A phenylalanine on a strand of the putative pre-16S rRNA nuclease from Desulfurobacteriaceae marks this binding site, among isoleucines, valines and several acidic residues. The binder is an antibody Fv, with VH and VL each numbered sequentially.

Target: MKRVMALDVGFKKIGIAVSDPLLLTANPHSIIYRKSNKETFSKLLELIEKLDVGKIIIGIPISSEGKETKMAEKIKKFALKLDSFLKERGKKIEIVFIDESYSSLEAKELCRFLGKTEKEEIDDIAAALMLKEWLKVSTMY

Starting Fv: VH: QVQLVQSGAEVKKPGASVKVSCKASGYTGTSDLLHWVRQAPGQGLEWMGYIRLSKKKAKYNEKFKGKATMTSDTSASTAYMELSSLRSDDTAVYYCARGPPFNIFSFNYWGQGTTVTVSS VL: DIVMTQSPSTLSASVGDRVTITCKASQSVLLMLAWYQQKPGKAPKLLISDATDLRSGVPSRFSGSGSGTEFTLTISSLQPDDFATYFCQQSFFTPWTFGQGTKLEIK

A model of the two together, with the target as the first chain:
């Protein structure tokens, strides 16, 4: 089976997690420090090919006030551009979204519990927690 | 198994208000969002908005701002939608709906619908 | 607002037929599209989420395809239980919007 990759898309960084090929585990993988879209998407394409990724899930924040945040708009634009970039290169990768608010909170608490509040970045851990929940729901659903 | 049970049919006069309830039973493998969807007679479906139950905050389709007010009572596992200043074109079936956890983008659980009829 | 346009609006078919219903979005919604079946007097039933993901308990004769702006619901061999109205729904841009519906009638 093709792996599933999760992205925690931030303003300057992208946290990356990947599943095993049997879709049983969710593993933090790496963090991309965003530069141009072309550079960023090229790095993602390299990982997609190396790891045989068939699906990308992207966390999207949902406003508690019932309005879509400016960050959610940027994430949607990122996804549209990534989709176009991959299609232009003959890649048919499914891109779907998941509510990240649960994963983001849990990632912060896990980091605090493990003492990773120093200069450690949590973006790939946050991506892994989202992927873990997505894998759990897909087997129940 | 999640069940969404809505309040019964209502007949109202123009200018009145109506409050529709949607009670969840059985829990909890569902999204934190509870949506309201309307269907006028012989018409398609219209998304009215949702309430995020944990925050008691609503997001409205602009078309229904000022018409609809969405609230919830967590202790009663019940969401409410109030329609104000009713007019004949508010006659419709009103559904509550929810999705699975982390997938707020589709509705796999629906209430049975509440028919609101506005006539003089 | 994103306009979802279904075609055809009404479709007459016989048991055993293969039918297709299309849904076009006015802008790309990626895979953020669901298909619903609705029978008279009943709430809609979710058939397909994320454009292609068949929901548990939905017969395998139903399938979804497409991405971006064009999507298709296919019933490979129509059964008597499949005569209903079908709606697509996008959830990429708020307000979330439904197609106008396709009524599938017995010929």
């Amino acid at each position: 089976m093709k792996r599933v990759m999760a992205l925690d898309v931030g303003f300057k960084k992208i946290g990356i997690a990947v599943s095993d090929p049997l879709l049983l585990t969710a593993n933090p993988h790496s963090i991309i420090y965003r530069k141009s879209n072309k550079e960023t998407f090229s790095k993602l394409l390299e990982l997609i090919e190396k790891l045989d990724v068939g699906k990308i899930i992207i966390g999207i924040p949902i406003s508690s006030e019932g309005k879509e945040t400016k960050m959610a708009e940027k994430i949607k634009k990122f996804a549209l551009k990534l989709d176009s970039f991959l299609k232009e290169r003959g890649k048919k990768i499914e891109i779907v979204f998941i509510d990240e608010s649960y994963s983001s909170l849990e990632a912060k608490e896990l980091c605090r519990f493990l003492g990773k509040t120093e200069k450690e970045e949590i973006d790939d851990i946050a991506a892994a927690l989202m992927l873990k929940e997505w894998l759990k729901v897909s087997t129940m659903y | 198994q999640v069940q969404l049970v809505q309040s019964g049919a209502e007949v109202k006069k123009p200018g009145a208000s109506v409050k529709v309830s949607c009670k969840a039973s059985g829990y909890t493998g569902t999204s934190d969002l509870l949506h309201w969807v309307r269907q006028a007679p012989g018409q398609g479906l219209e998304w009215m908005g949702y309430i995020r139950l944990s925050k008691k905050k609503a997001k409205y389709n602009e078309k229904f701002k000022g018409k609809a007010t969405m609230t919830s009572d967590t202790s009663a596992s019940t969401a409410y939608m109030e329609l104000s200043s009713l007019r004949s074109d508010d006659t419709a079936v009103y559904y509550c709906a929810r999705g699975p956890p982390f997938n707020i983008f589709s509705f796999n659980y629906w209430g049975q619908g509440t028919t609101v009829t506005v006539s003089s | 607002d994103i306009v979802m346009t279904q075609s055809p609006s009404t479709l007459s078919a016989s048991v055993g037929d293969r039918v297709t219903i299309t849904c076009k979005a006015s802008q790309s919604v990626l895979l953020m599209l669901a298909w619903y079946q609705q029978k008279p007097g009943k709430a809609p039933k979710l058939l397909i989420s994320d454009a292609t993901d068949l929901r548990s308990g939905v017969p395998s004769r139903f399938s979804g395809s497409g991405s971006g702006t064009e999507f298709t619901l296919t019933i490979s061999s129509l059964q008597p239980d499949d005569f209903a109205t079908y709606f697509c729904q996008q959830s990429f841009f708020t307000p979330w919007t439904f197609g106008q519906g396709t009524k599938l009638e017995i010929k």

All structures and binding outcomes described here come from computation rather than measurement. Each round modifies the parent sequence, meaning the best design so far.

## Round 1: VH 59 and 100, VL 92

The changes are VH K59Y/VH P100V/VL F92K. Neither VH residue has a steady target partner, while VL Phe92 in CDR-L3 lies against target Lys76, Leu80 and Phe97 and hydrogen-bonds to Lys76 through its backbone. The variant is predicted to bind far worse and is dropped. No reliable complex emerges. Placing a charge on a largely hydrophobic patch is a plausible cause, though the VH changes may contribute.

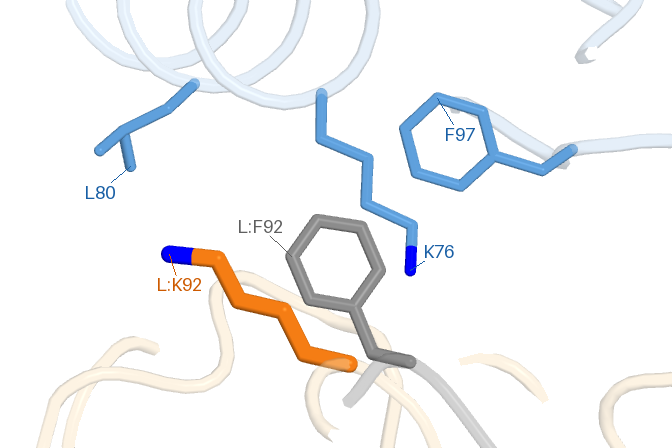
VL F92K, with the old side chain in gray, the new one in orange, and target Lys76, Leu80 and Phe97 in blue. In every panel, a dashed line is a polar contact in that particular model; a bond that most other predictions lack is treated as absent in the text.

## Round 2: VH 105

VH F105L replaces a CDR-H3 ring that rests on target Ile60, Phe97 and Ile98. This is expected to reduce affinity sharply, so the phenylalanine stays. The variant cannot be placed on the target with confidence. Leucine is also hydrophobic, which suggests that the ring's size and flat shape matter.

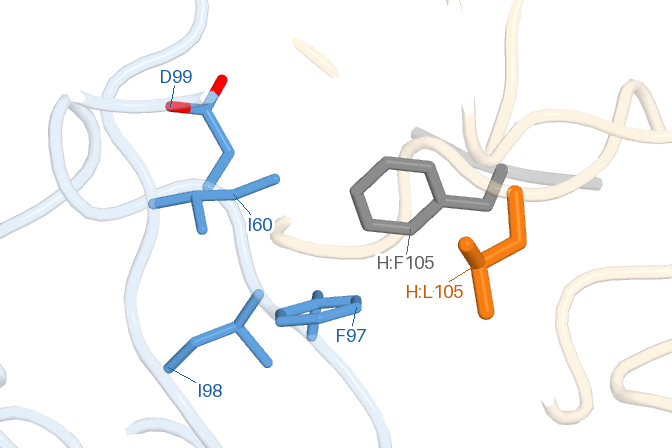
VH F105L beside target Ile60, Phe97, Ile98 and Asp99.

## Round 3: VH 103

VH N103R lengthens a CDR-H3 residue that has no consistent target contact. The change is predicted to boost binding and joins the parent sequence. The arginine only grazes target Ser138. Its positive charge may suit this acidic site, but no salt bridge confirms that.

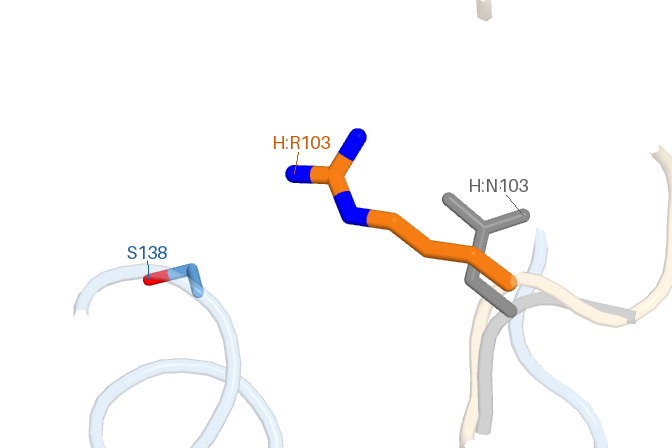
VH N103R near target Ser138.

## Round 4: VH 53

VH L53I alters a CDR-H2 residue with no lasting hold on the target. The design is predicted to bind better and is carried forward. Isoleucine finds no steady partner either, and VH Lys57 loses its packing against target Ser64, so the contacts do not explain the gain.

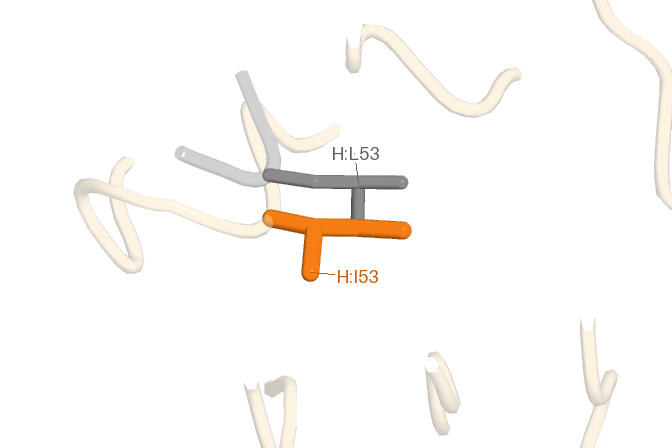
VH L53I, with no target residue close enough to draw.

## Round 5: VH 101 and 105, VL 31

This round combines VH P101V/VH F105L/VL L31F. In CDR-H3, VH Pro101 touches target Tyr141, and VH Phe105 covers target Ile60, Ile62, Phe97 and Ile98. VL Leu31 in CDR-L1 meets target Glu94 and Val96. Together the changes are predicted to diminish binding greatly, and none is kept.

VH Val101 contacts target Tyr102, VH Leu105 retains only target Ile62, and VL Phe31 lies on target Glu94 and Ile95. VL Arg55 also loses its hydrogen bond to the target's Tyr141 backbone. Given round 2, losing the VH ring probably accounts for at least part of the drop.

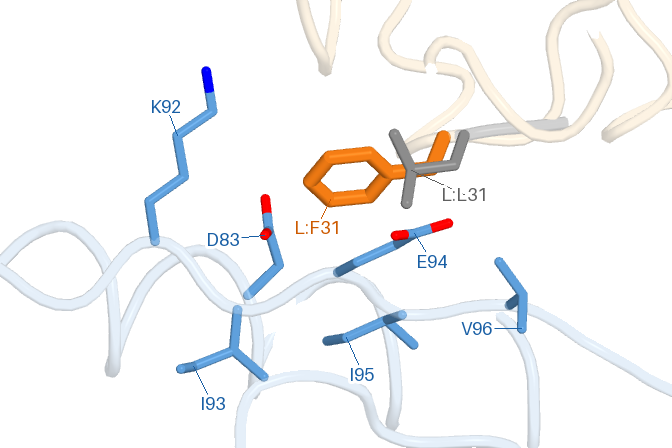
VL L31F near target Asp83, Ile93, Glu94, Ile95 and Val96.

## Round 6: VH 105

VH F105L is tried alone on the updated parent sequence, where the ring contacts target Ile60, Ile62, Phe97 and Ile98. Predicted binding is far worse, and the change is discarded. No dependable binding arrangement is found, so the changes kept so far apparently cannot make up for the ring.

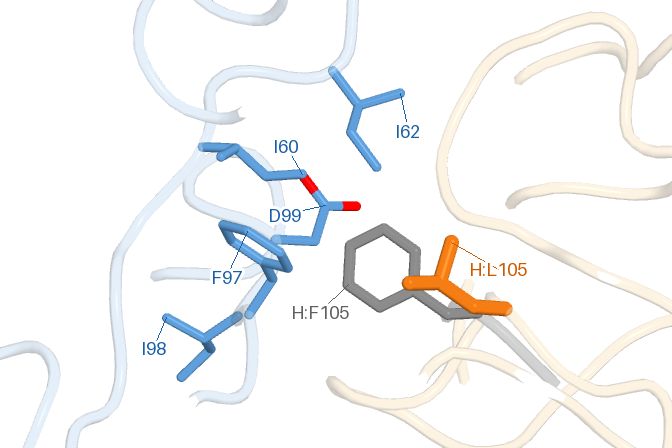
VH F105L among target Ile60, Ile62, Phe97, Ile98 and Asp99.

## Round 7: VL 93

VL F93L trims a CDR-L3 ring that makes no steady target contact. It is expected to reduce affinity substantially and is not adopted. The leucine just brushes target Lys76, while VH Tyr50 gains a hydrogen bond to the target's Ser63 backbone and VH Lys57 meets target Ser64. These contacts leave the loss unexplained, though the ring might support the antibody's own loops.

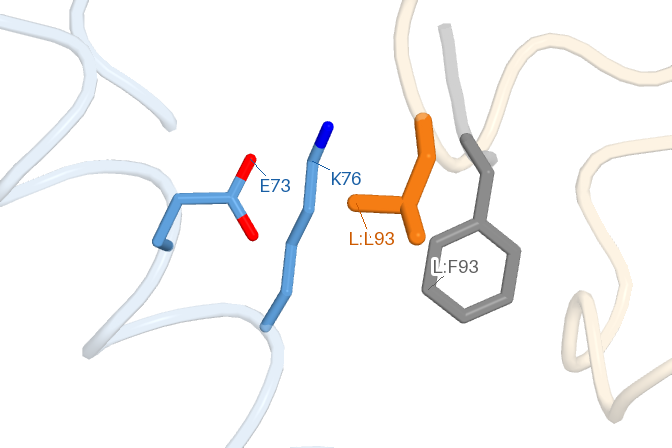
VL F93L near target Glu73 and Lys76.

## Round 8: VH 101, VL 53

In VH P101V/VL D53T, the old proline rests on target Tyr141, and the CDR-L2 aspartate only just reaches target Lys55. The variant is predicted to bind much worse, leaving the parent sequence unchanged. The valine contacts target Tyr102 instead, and the threonine has no steady partner. As in round 5, VL Arg55 loses its bond to the target's Tyr141 backbone. Proline's rigidity may help seat the target's C-terminus, but neither change is tested alone.

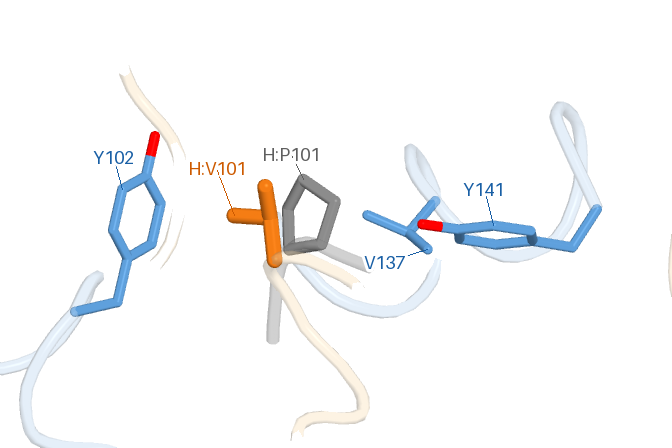
VH P101V with target Tyr102, Val137 and Tyr141.

## Round 9: VL 92

VL F92G removes the side chain spanning target Lys76, Leu80 and Phe97. The change is predicted to diminish binding severely and is set aside. As in round 1, no convincing complex forms. Glycine could still offer a backbone hydrogen bond, so lost packing, perhaps with added loop flexibility, is the likelier cause.

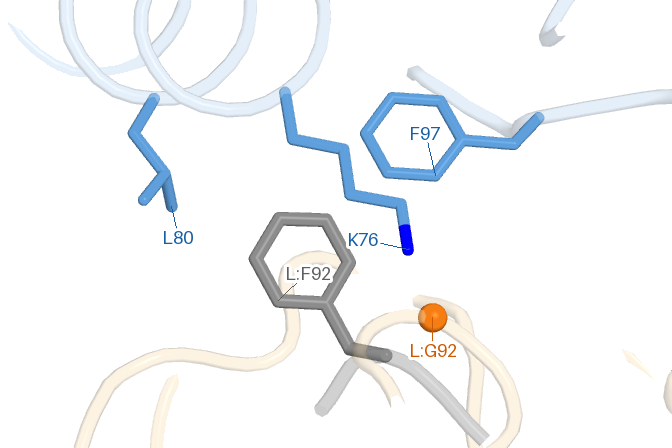
VL F92G facing target Lys76, Leu80 and Phe97.

## Round 10: VH 102, VL 31

VH F102Q/VL L31Y replaces a CDR-H3 ring lying on target Glu133 and a leucine touching target Glu94 and Val96. The pair is expected to enhance affinity, and both changes are retained.

VH Gln102 lies against target Ile98 and Glu133 and hydrogen-bonds to the Trp134 backbone. VL Tyr31 covers target Glu94 and Ile95 and hydrogen-bonds to the Ile93 backbone. VL Asp53 gains a salt bridge with target Lys55, though it also nears the like-charged Glu94. Both new side chains plausibly help by pairing with exposed backbone, but their shares cannot be separated.

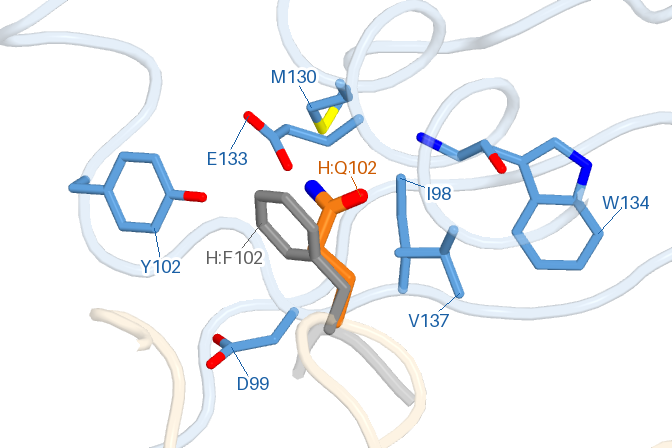
VH F102Q among target Ile98, Asp99, Glu133, Trp134 and Val137.

## Round 11: VH 33

VH L33K adds a charge in CDR-H1, where leucine lightly touches target Ile62. This design is predicted to bind worse, so the leucine remains. The lysine forms a salt bridge with target Asp99, but VH Arg52 loses its own bridge to that residue, and VH Tyr50 lets go of target Ile62 and Ser63. The new charge seems to compete for an acid that is already paired.

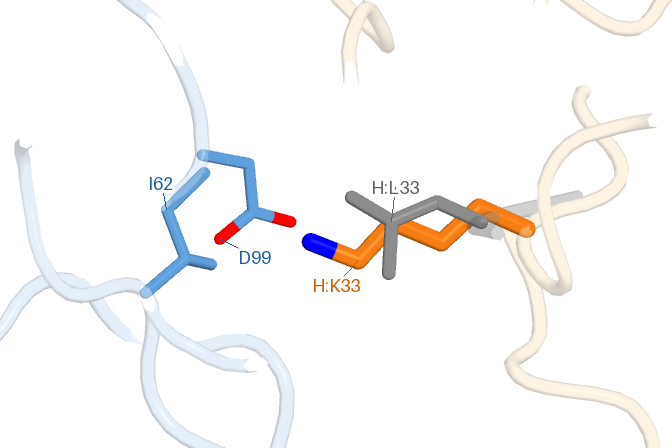
VH L33K beside target Ile62 and Asp99.

## Round 12: VH 52, VL 31

The changes are VH R52N/VL Y31L. The CDR-H2 arginine pairs with target Asp99 and touches Ser101, while the tyrosine engages target Ile93, Glu94 and Ile95. Predicted binding is about the same, and the parent sequence stands.

The Fv shifts on the target. VH Asn52 bonds to the target's Gly66 backbone, VL Leu31 keeps only target Glu94, and VH Tyr50 trades target Ile62 and Ser63 for Lys67 and Glu68. The new loop contacts may offset those lost.

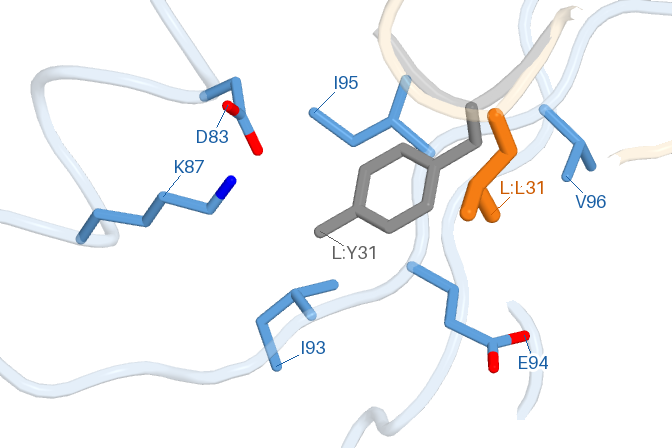
VL Y31L near target Asp83, Ile93, Glu94 and Ile95.

## Round 13: VH 31, 57 and 104

VH S31K/K57A/I104V changes a residue in each VH CDR. The serine and lysine are at the edge of contact with target Tyr102 and Ser64, respectively, and the isoleucine rests on target Ile62 and Asp99. The combination is predicted to boost binding and becomes the parent sequence.

VH Lys31 lies along target Tyr102 and forms a salt bridge with Glu106. VH Ala57 settles against target Ser64, and VH Val104 keeps target Asp99. VH Gln102 and Arg103 gain hydrogen bonds to the target backbone at Asp99 and Trp134, respectively. A new charge pair and a closer fit from smaller side chains could both contribute.

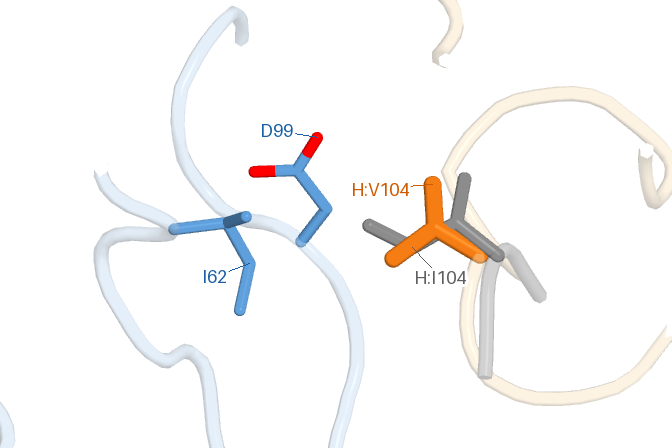
VH I104V beside target Ile62 and Asp99.

## Round 14: VH 105

VH F105L is applied where the ring now touches target Ile62, Phe97 and Ile98. It is expected to reduce affinity and is not kept. The leucine holds no steady contact, VH Tyr50 and Arg52 lose interactions with target Ile62, and VH Lys31 loses its bridge to target Glu106. The penalty is milder than before, but the ring still appears to position the surrounding loops.

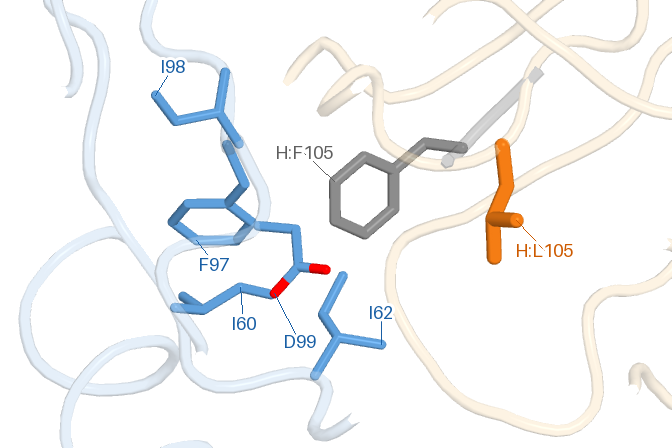
VH F105L with target Ile60, Ile62, Phe97, Ile98 and Asp99.

## The resulting design

The best design comes from round 13. It carries VH S31K/L53I/K57A/F102Q/N103R/I104V and VL L31Y, and is predicted to bind far better than the start, with a confidently modelled interface.

Final Fv: VH: QVQLVQSGAEVKKPGASVKVSCKASGYTGTKDLLHWVRQAPGQGLEWMGYIRISKKAAKYNEKFKGKATMTSDTSASTAYMELSSLRSDDTAVYYCARGPPQRVFSFNYWGQGTTVTVSS VL: DIVMTQSPSTLSASVGDRVTITCKASQSVLYMLAWYQQKPGKAPKLLISDATDLRSGVPSRFSGSGSGTEFTLTISSLQPDDFATYFCQQSFFTPWTFGQGTKLEIK

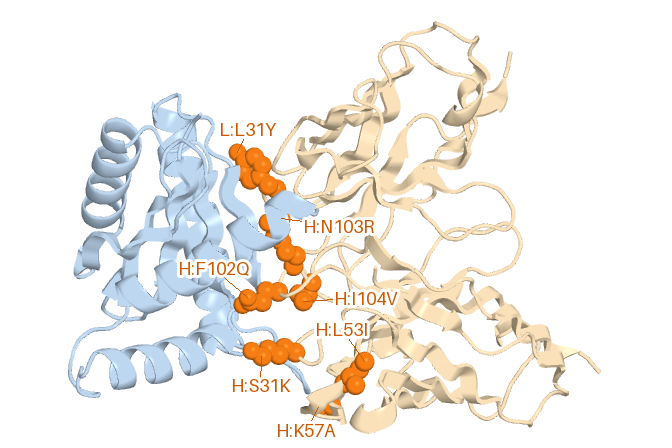
The final complex, with the target pale blue, the binder pale orange and side chains that differ from the start as orange spheres.

## What this target wants

The predictions favor aromatic rings around target Phe97. VH Phe105 also covers target Ile62 and Ile98, and VL Phe92 covers target Lys76 and Leu80. Single changes support the importance of both positions.

Around this core, the favored design uses polar side chains that reach target backbone: glutamine at VH 102, arginine at VH 103 and tyrosine at VL 31. VH Lys31 and Arg52 pair with target Glu106 and Asp99, respectively, and smaller side chains fit at VH 57 and 104. Of these, only the VH 103 change is tested alone, and a shifted arrangement tolerates losing VH Arg52 and VL Tyr31 together. Isoleucine at VH 53 and phenylalanine at VL 93 are also preferred over leucine, for reasons the contacts do not reveal.

The predictions argue against shrinking either core ring, against adding a lysine at VH 33 that competes for target Asp99 and, more tentatively, against replacing VH Pro101.